# Designing a nanobody against a bacterial DUF2958 protein

Our target is a bacterial DUF2958 domain-containing protein, possibly just one domain of it. The binder is a nanobody of 122 residues, numbered sequentially rather than by an antibody scheme. All structures and binding effects here are computed predictions, not measurements.

Target sequence: MKLLTAADRRALPALYAQESRGYDAVAYVKFFDPCGAATWYITEFDGDDILFGLCDLGFGEPELGYVNLSELQAVRGPLGLGVERDLYWTPRALRECAVSGVLR

Starting nanobody: DVQLVESGGGSVQAGGSLRLSCAASGRTEDISEMAWFRQAPGKEREFVVAIFPQVSMKSYADSVKGRFTISVDNAKDTVYLQMNSLKPEDTAVYYCAALPYGQGRSQNMQYWGLGTQVTVSS

Co-folded model of the target and the binder:
Amino acid sequence: MKLLTAADRRALPALYAQESRGYDAVAYVKFFDPCGAATWYITEFDGDDILFGLCDLGFGEPELGYVNLSELQAVRGPLGLGVERDLYWTPRALRECAVSGVLR
Amino acid sequence: DVQLVESGGGSVQAGGSLRLSCAASGRTEDISEMAWFRQAPGKEREFVVAIFPQVSMKSYADSVKGRFTISVDNAKDTVYLQMNSLKPEDTAVYYCAALPYGQGRSQNMQYWGLGTQVTVSS
């Protein structure tokens, strides 16, 4: 699955553009592993391969961090499914993205 | 099935470092995430760090952030935990754990090692 659309690429600001906002930073795109617990809430993109956002591995300790778009696109689970883009996602602040309500 | 074997535990003075290893064997292709947990005497087991190996994405508990670093050697199916600036409160049995695909967000990891003791003296 193509993870970023042309619209996503236009909407995502450059790395560090939302640094001063902390958890008020906007997550424009959500990715998830349909075969596991991992979820990525993407706030920034360098225009090439480096994404920044809130990374939740399902242990109650989501972290801000970097991930490579090319690596996410290469992920495969045992059913051959890869990382998927949430097609119903609407941009919202990171504090609203916590799957378990960990962030506000 | 998956088997996990920890090594590298021991005794160290406060401020010191240790490196733990967790070797996975068996059906390692079924593993989505690997983690370290720890349990001090009289306390409940607590999360330390997790990794999603396919993208090397990591998540640390606040109490160890900046001091502990997880890494993976995919060729050896081995996860490492580098523990720096150790404190007496890091004293615990450290367990390697693995989450198979399809488990969701759960502290009930399916596969566990037997643990390795880490003791930090002041």
């Amino acid at each position: 699955m193509k993870l970023l659309t042309a619209a996503d690429r236009r909407a995502l600001p450059a790395l560090y553009a939302q640094e001063s906002r902390g958890y008020d930073a906007v997550a424009y795109v959500k990715f998830f592993d349909p075969c596991g617990a991992a979820t990525w809430y993407i706030t920034e993109f360098d225009g090439d391969d480096i994404l920044f956002g809130l990374c939740d591995l399902g242990f109650g300790e989501p972290e801000l961090g970097y991930v490579n778009l090319s690596e996410l696109q290469a992920v495969r689970g045992p059913l051959g499914l890869g990382v998927e883009r949430d097609l119903y996602w609407t941009p919202r602040a990171l504090r609203e993205c916590a799957v378990s309500g960990v962030l506000r | 099935d998956v088997q996990l074997v920890e090594s590298g535990g021991g005794s160290v003075q406060a401020g010191g470092s240790l490196r733990l290893s967790c070797a996975a064997s068996g059906r390692t292709e079924d593993i989505s995430e690997m983690a370290w947990f720890r349990q001090a005497p009289g306390k409940e087991r607590e999360f330390v760090v997790a990794i999603f190996p396919q993208v090397s994405m990591k998540s640390y508990a606040d109490s160890v952030k900046g001091r502990f670093t997880i890494s993976v050697d995919n060729a050896k199916d081995t996860v490492y935990l580098q523990m720096n600036s150790l404190k007496p409160e890091d004293t615990a049995v450290y367990y390697c754990a693995a989450l198979p695909y399809g488990q969701g967000r759960s502290q009930n990891m399916q596969y566990w090692g037997l643990g390795t003791q880490v003791t930090v003296s002041s």

At the start, the target's loop residue Phe59 rests against binder Glu33, Ala35, Phe37, Phe47, Ala50 and Met109. In CDR2, Phe52, Val55 and Met57 cover a largely hydrophobic target patch that includes Trp40, Leu57, Val67, Leu72 and Val75. In CDR3, Tyr101 and Gly102 meet the target's Cys35. Each variant is compared with the parent sequence, the best design up to that point.

## 1. A50W + Q54W + S59Y

The complex bearing A50W + Q54W + S59Y is likely looser than the parent's. In the parent's CDR2, Ala50 touches target Phe59, while Gln54 and Ser59 hydrogen-bond to the backbone of target Arg76 and Glu61, respectively. The variant has no reliable pose; its bulky rings may crowd the interface.

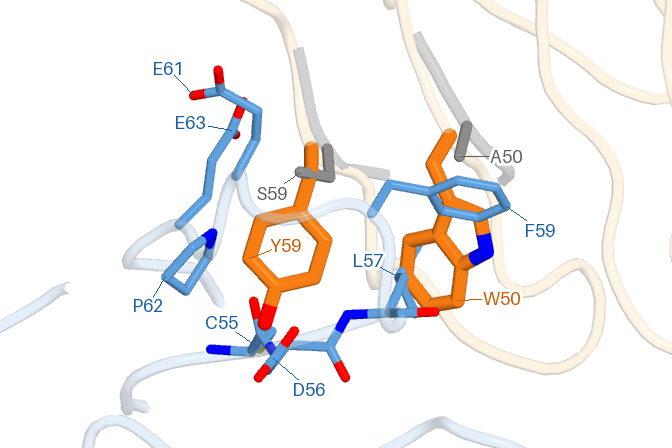
S59Y and A50W, laid onto the earlier pose near target Leu57, Phe59 and Glu63, with old side chains gray, new ones orange and target residues blue. Throughout, dashed lines are the polar contacts of just the one model drawn; the text counts only contacts that most of the models share.

## 2. E33D + Y101L + S106N

The E33D + Y101L + S106N mutant should bind less avidly than the parent. Glu33 in CDR1 normally lies against target Leu57 and Phe59. In CDR3, Tyr101 covers target Cys35, Gly77 and Pro78, and Ser106 grazes Gly58. Smaller side chains at 33 and 101 might cover less, but no dependable structure shows this.

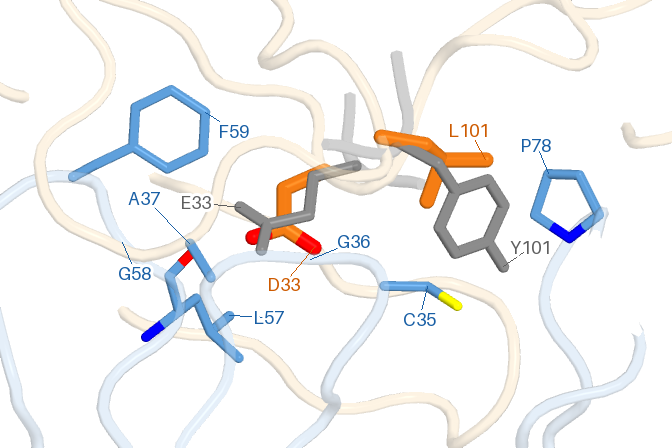
Y101L and E33D near target Cys35, Leu57, Phe59 and Pro78.

## 3. K58R + S59G + G102F

With K58R + S59G + G102F, predicted binding goes up. Phe102 keeps glycine's backbone hydrogen bond to target Cys35 and adds a ring against Cys35, Gly36 and Ala37, a plausible source of the gain. In CDR2, Arg58 makes no lasting contact and Gly59 gives up serine's hydrogen bond.

The pose also shifts: binder Ser56 now bonds to target Glu71, and binder Asp62 moves away from the like-charged target Glu61. All three replacements enter the parent sequence.

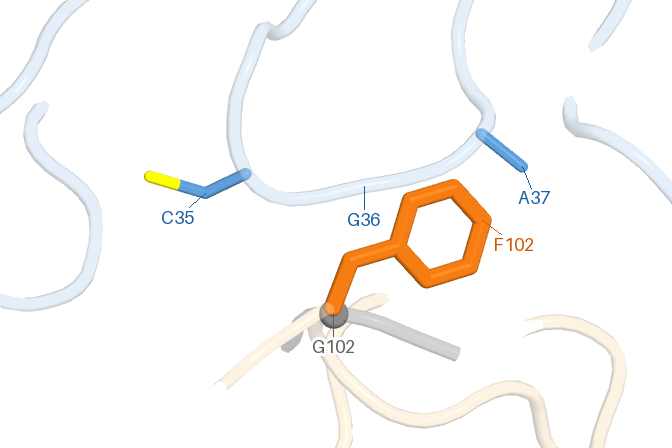
G102F beside target Cys35, Gly36 and Ala37.

## 4. S32H

As I read the prediction, S32H is a large loss for binding. Ser32 in CDR1 has no stable contact to lose, and the histidine variant cannot be placed reliably, so contacts do not explain the result.

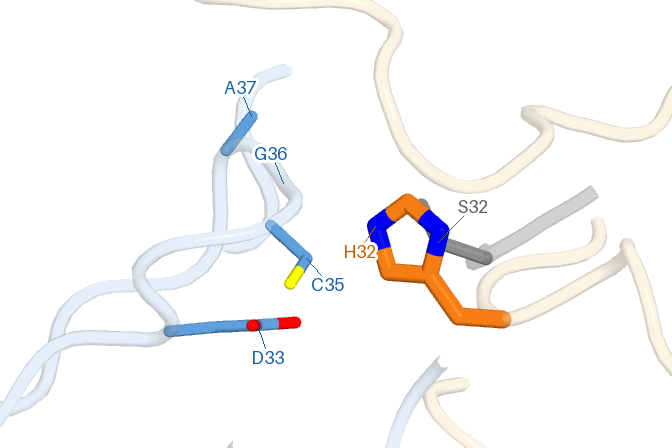
S32H near target Asp33, Cys35, Gly36 and Ala37.

## 5. I51L + S56Q + F102L

For I51L + S56Q + F102L, the computed verdict is strongly destabilizing for binding. The parent's Ile51 only brushes target Leu57, but Ser56 bonds to Glu71 on a target helix through both side chain and backbone. Lengthening that serine or losing the Phe102 ring could be costly, though the pose is uncertain.

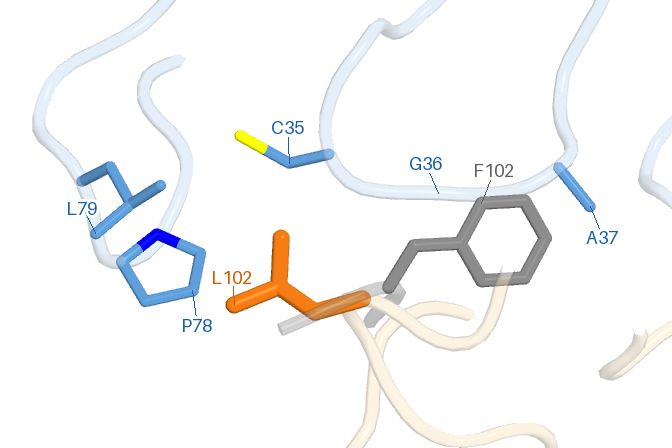
F102L near target Cys35, Gly36, Ala37 and Pro78.

## 6. E33Y + F52L + L99F

If we introduce E33Y + F52L + L99F, we expect much looser binding. The parent's Phe52 sits against target Ala38, Trp40, Leu57 and Val75, while Glu33 and CDR3's Leu99 flank target Phe59. No trustworthy pose emerges. The variant may underfill the first site and overfill the second.

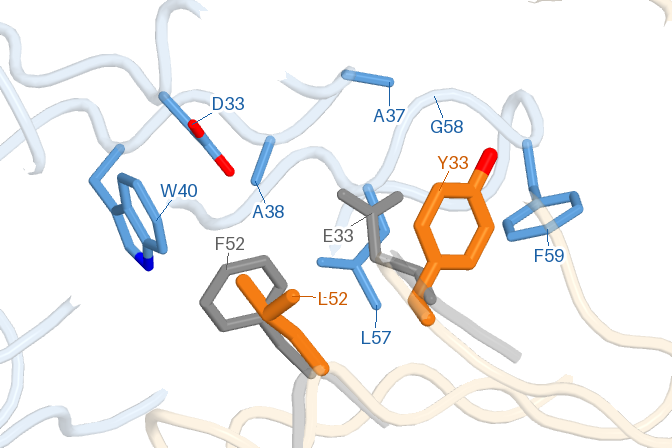
E33Y and F52L near target Ala38, Trp40, Leu57 and Phe59.

## 7. G104W + R105F + Q107G

The complex bearing G104W + R105F + Q107G is likely tighter than the parent's. None of these CDR3 positions previously holds a steady contact. Trp104 now lies on target Cys35 and Gly36, while Phe105 and Gly107 remain unengaged. Covering that loop with a broad ring probably helps, although no variant isolates it. We keep all three.

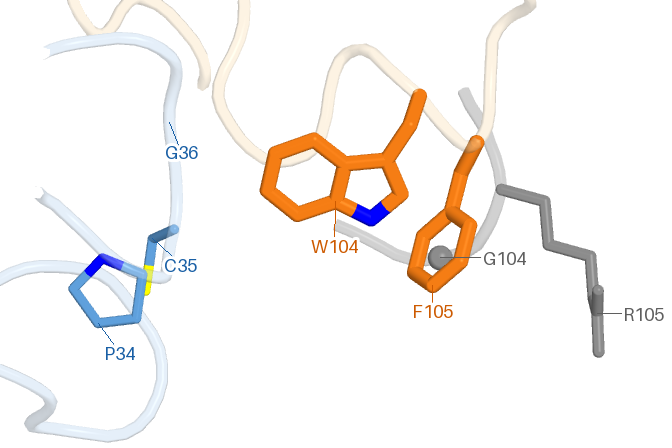
G104W and R105F near target Pro34, Cys35 and Gly36, with the old binder laid onto the new pose.

## 8. F52Y + M57V + F102I

The F52Y + M57V + F102I mutant should bind far less avidly. Tyr52 retains its packing and adds a hydrogen bond to target Asp33. However, the shorter Val57 in CDR2 trades target Gly65 and Tyr66 for Leu57, Ile102 loses its backbone bond to target Cys35, and Trp104 leaves that loop. These losses seem to outweigh the additions, which include contacts with target Leu103.

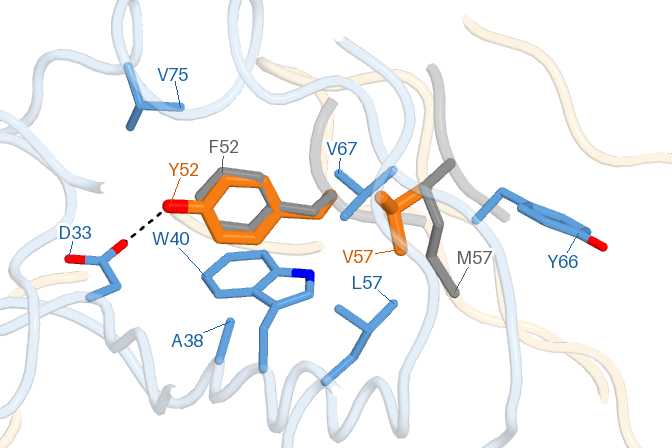
F52Y and M57V near target Asp33, Trp40, Leu57 and Val67.

## 9. M57F

With M57F, modelled binding goes up. The binder's methionine lies on target strand residues Cys55, Gly65, Tyr66 and Val67. Phenylalanine gives up Tyr66 but adds Leu57 and Glu63, suggesting that a flat, rigid ring suits this surface. This single replacement earns the credit and joins the parent sequence.

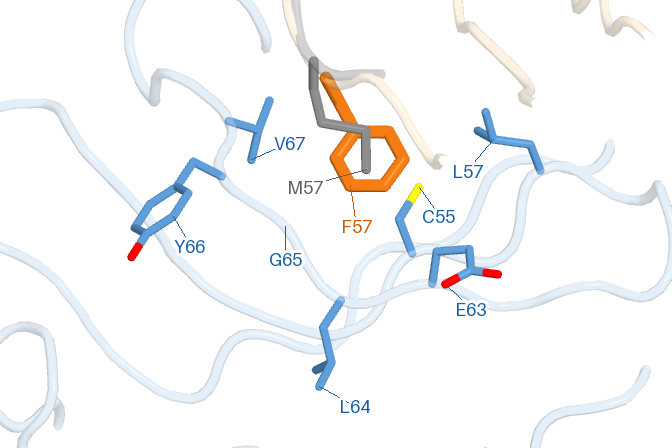
M57F against target Cys55, Leu57, Glu63, Gly65 and Val67.

## 10. S56R + F57L + L99W

I read S56R + F57L + L99W as a large predicted loss. The parent's Ser56 now bonds to target Asn68 as well as Glu71. The variant swaps it for a long side chain, removes the Phe57 ring and enlarges Leu99 beside target Gly58 and Phe59. Without a credible pose, any of these could be responsible.

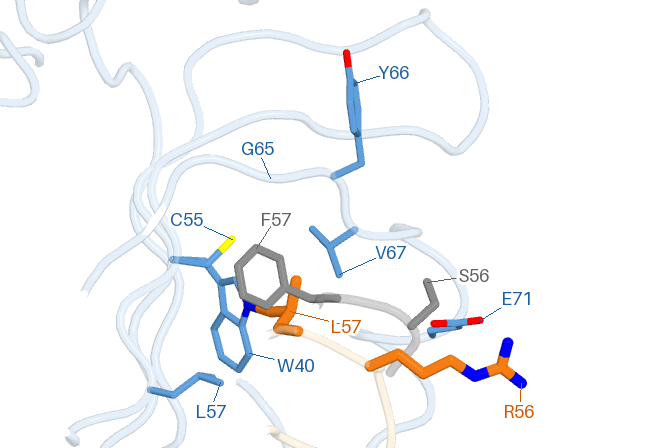
F57L and S56R near target Cys55, Leu57, Val67 and Glu71.

## 11. I51V + F52L + S56D

The predicted verdict on I51V + F52L + S56D is strongly destabilizing. Val51, like isoleucine, just skims target Leu57. Leu52 no longer reaches target Asp33 or Val75. Asp56 keeps the backbone bond to target Glu71 but loses the side-chain bonds to Asn68 and Glu71. Placing an acid beside that glutamate may add repulsion.

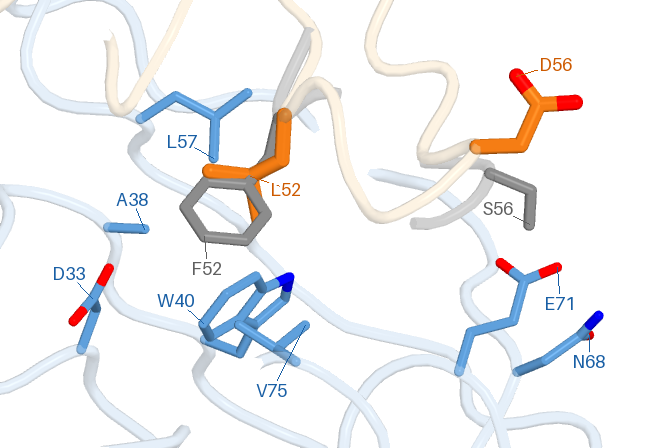
F52L and S56D near target Trp40, Asn68, Glu71 and Val75.

## 12. V55R + Y101L + W104Y

If we introduce V55R + Y101L + W104Y, the model gives much looser binding. The parent's Val55 nestles among target Val67, Glu71 and Leu72, where a long, charged arginine may fit poorly. Both CDR3 replacements shrink side chains covering target Cys35. The variant's placement remains unresolved.

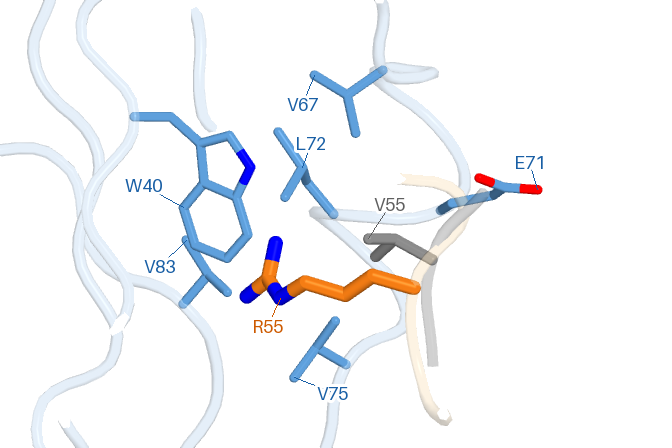
V55R, laid onto the earlier pose, near target Trp40, Val67, Glu71 and Leu72.

## 13. S56Q + Y101K + F102Y

The complex bearing S56Q + Y101K + F102Y is likely far looser. The parent's Tyr101 and Phe102 both rest on target Cys35 and Pro78. A charge and an extra hydroxyl may suit these nonpolar neighbors badly, and Gln56 may disturb serine's hydrogen bonds. No reliable pose distinguishes these possibilities.

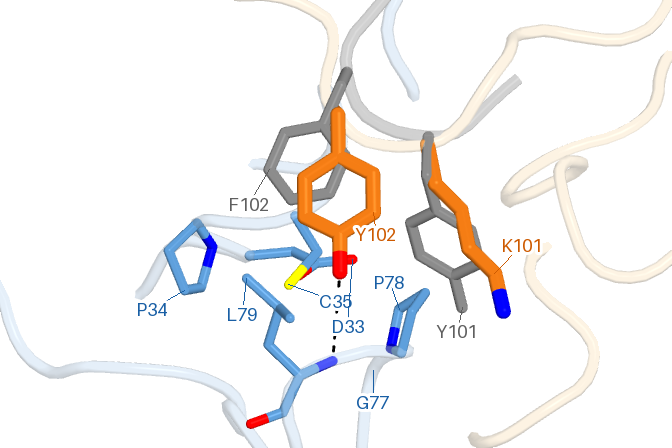
F102Y and Y101K near target Cys35, Gly77 and Pro78.

## 14. F52Y + Y101H + W104I

The F52Y + Y101H + W104I mutant should bind much less avidly. Tyr52 again bonds to target Asp33. His101 retains only target Pro78, losing Cys35 and Gly77, and Ile104 loses touch with the target. Uncovering Cys35 probably costs more than the hydrogen bond returns.

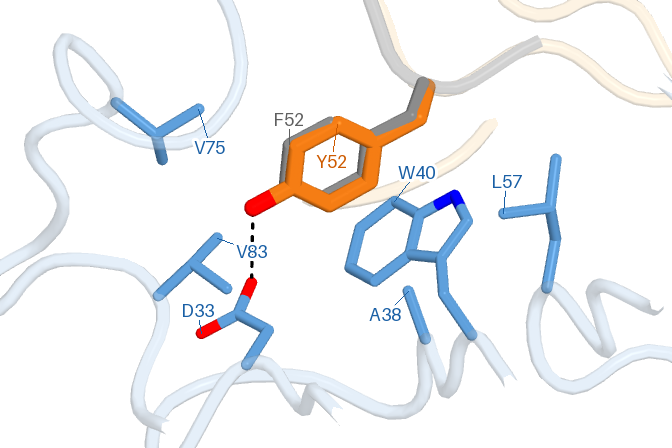
F52Y among target Asp33, Ala38, Trp40, Leu57 and Val75.

## 15. S56R + G59K + F102Y

With S56R + G59K + F102Y, predicted binding falls sharply. Binder positions 56 and 59 lie near target Glu71 and Glu63, respectively, so positive charges look attractive. Yet the variant finds no convincing pose. Long side chains may not fit there, or the hydroxyl on Tyr102 may interfere near target Cys35 and Pro78.

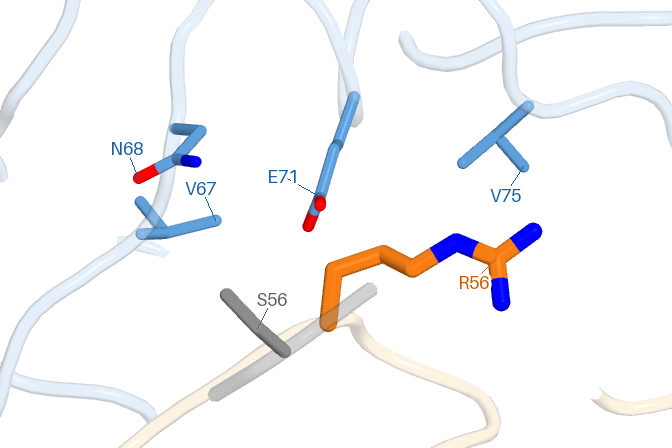
S56R near target Val67, Asn68, Glu71 and Val75.

## 16. F52L + L99S + Y101L

As I read the model, F52L + L99S + Y101L is a large loss for binding. Each replacement shrinks a side chain that packs in the parent: Phe52 on target Trp40, Leu99 on Phe59 and Tyr101 on Pro78. Less buried surface is a reasonable explanation, though the structure is too uncertain to confirm it.

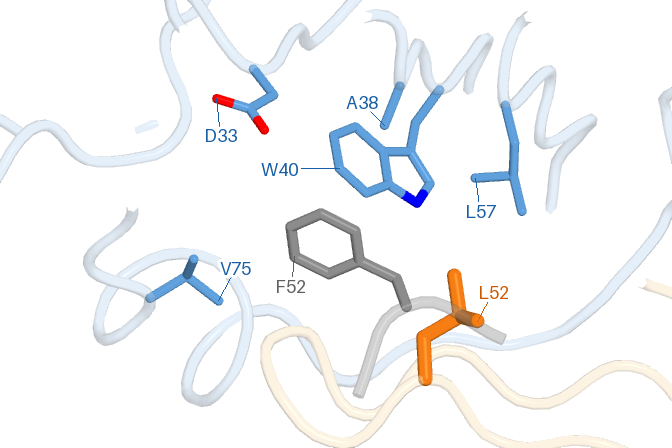
F52L near target Ala38, Trp40, Leu57 and Val75.

## 17. S32H + E33T + V55I

For S32H + E33T + V55I, the computed verdict is stabilizing. His32 hydrogen-bonds to target Asp33 and rests on Gly36 and Ala38. Thr33 removes a negative charge near target Asp33 and bonds to the Leu57 backbone instead of those of Ala37 and Ala38. Ile55 exchanges target Val67 for Trp40. All three are carried forward.

Recall that S32H alone fares very badly in variant 4. Shortening Glu33 may make room for histidine, but the parent has also changed since then.

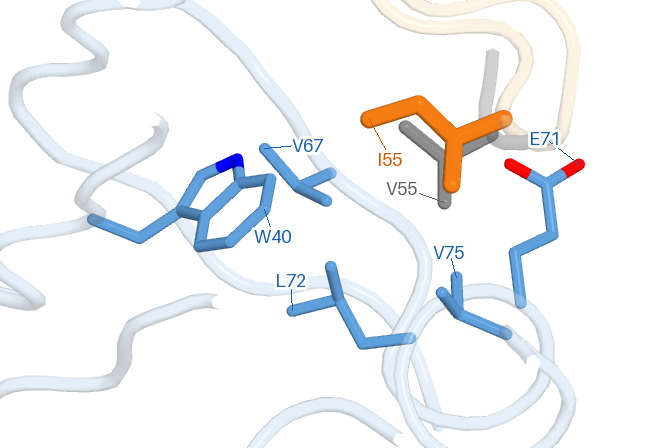
V55I among target Trp40, Val67, Glu71, Leu72 and Val75.

## 18. F102I

If we introduce F102I, we expect much looser binding. Ile102 preserves the backbone bond to target Cys35, but packs on Gly36 instead of Cys35 and Pro78. Binder His32 also loses its packing on target Asp33. This single replacement suggests that side-chain shape matters here, beyond being hydrophobic.

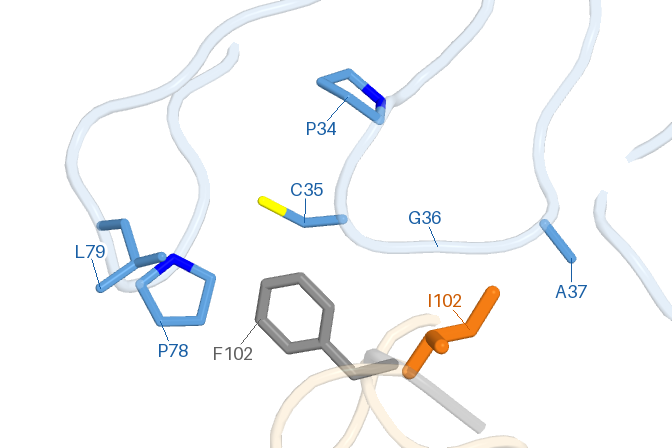
F102I near target Cys35, Gly36, Ala37 and Pro78.

## What this target wants from a binder

The best design is variant 17, which accumulates S32H + E33T + V55I + M57F + K58R + S59G + G102F + G104W + R105F + Q107G. It is predicted to bind far better than the start, with a confidently modelled interface.

Final nanobody: DVQLVESGGGSVQAGGSLRLSCAASGRTEDIHTMAWFRQAPGKEREFVVAIFPQISFRGYADSVKGRFTISVDNAKDTVYLQMNSLKPEDTAVYYCAALPYFQWFSGNMQYWGLGTQVTVSS

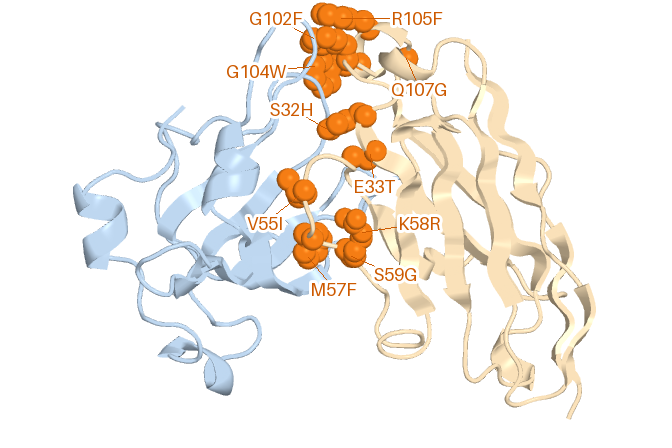
The whole final complex, with the target pale blue, the binder pale orange and side chains that differ from the start as orange spheres.

The predictions favor aromatic cover for two target regions. Binder Tyr101, Phe102 and Trp104 cover the loops around target Cys35 and Pro78. Binder Phe52 and Phe57, with the branched Ile55, cover the patch around target Trp40 and Leu57. Only the phenylalanines at 57 and 102 have support from single replacements.

They also favor compact polar partners: binder Ser56 for target Asn68 and Glu71, Gln54 for the Arg76 backbone, and His32 accompanied by Thr33 near target Asp33. Around target Phe59, binder Ala35, Phe37, Ala50 and Leu99 persist as a nonpolar seat.

The predictions discourage shrinking the contacting aromatics, enlarging positions 50 or 99, placing long or charged side chains at 56, and putting arginine at 55. These warnings come mostly from combined replacements, so individual blame remains uncertain.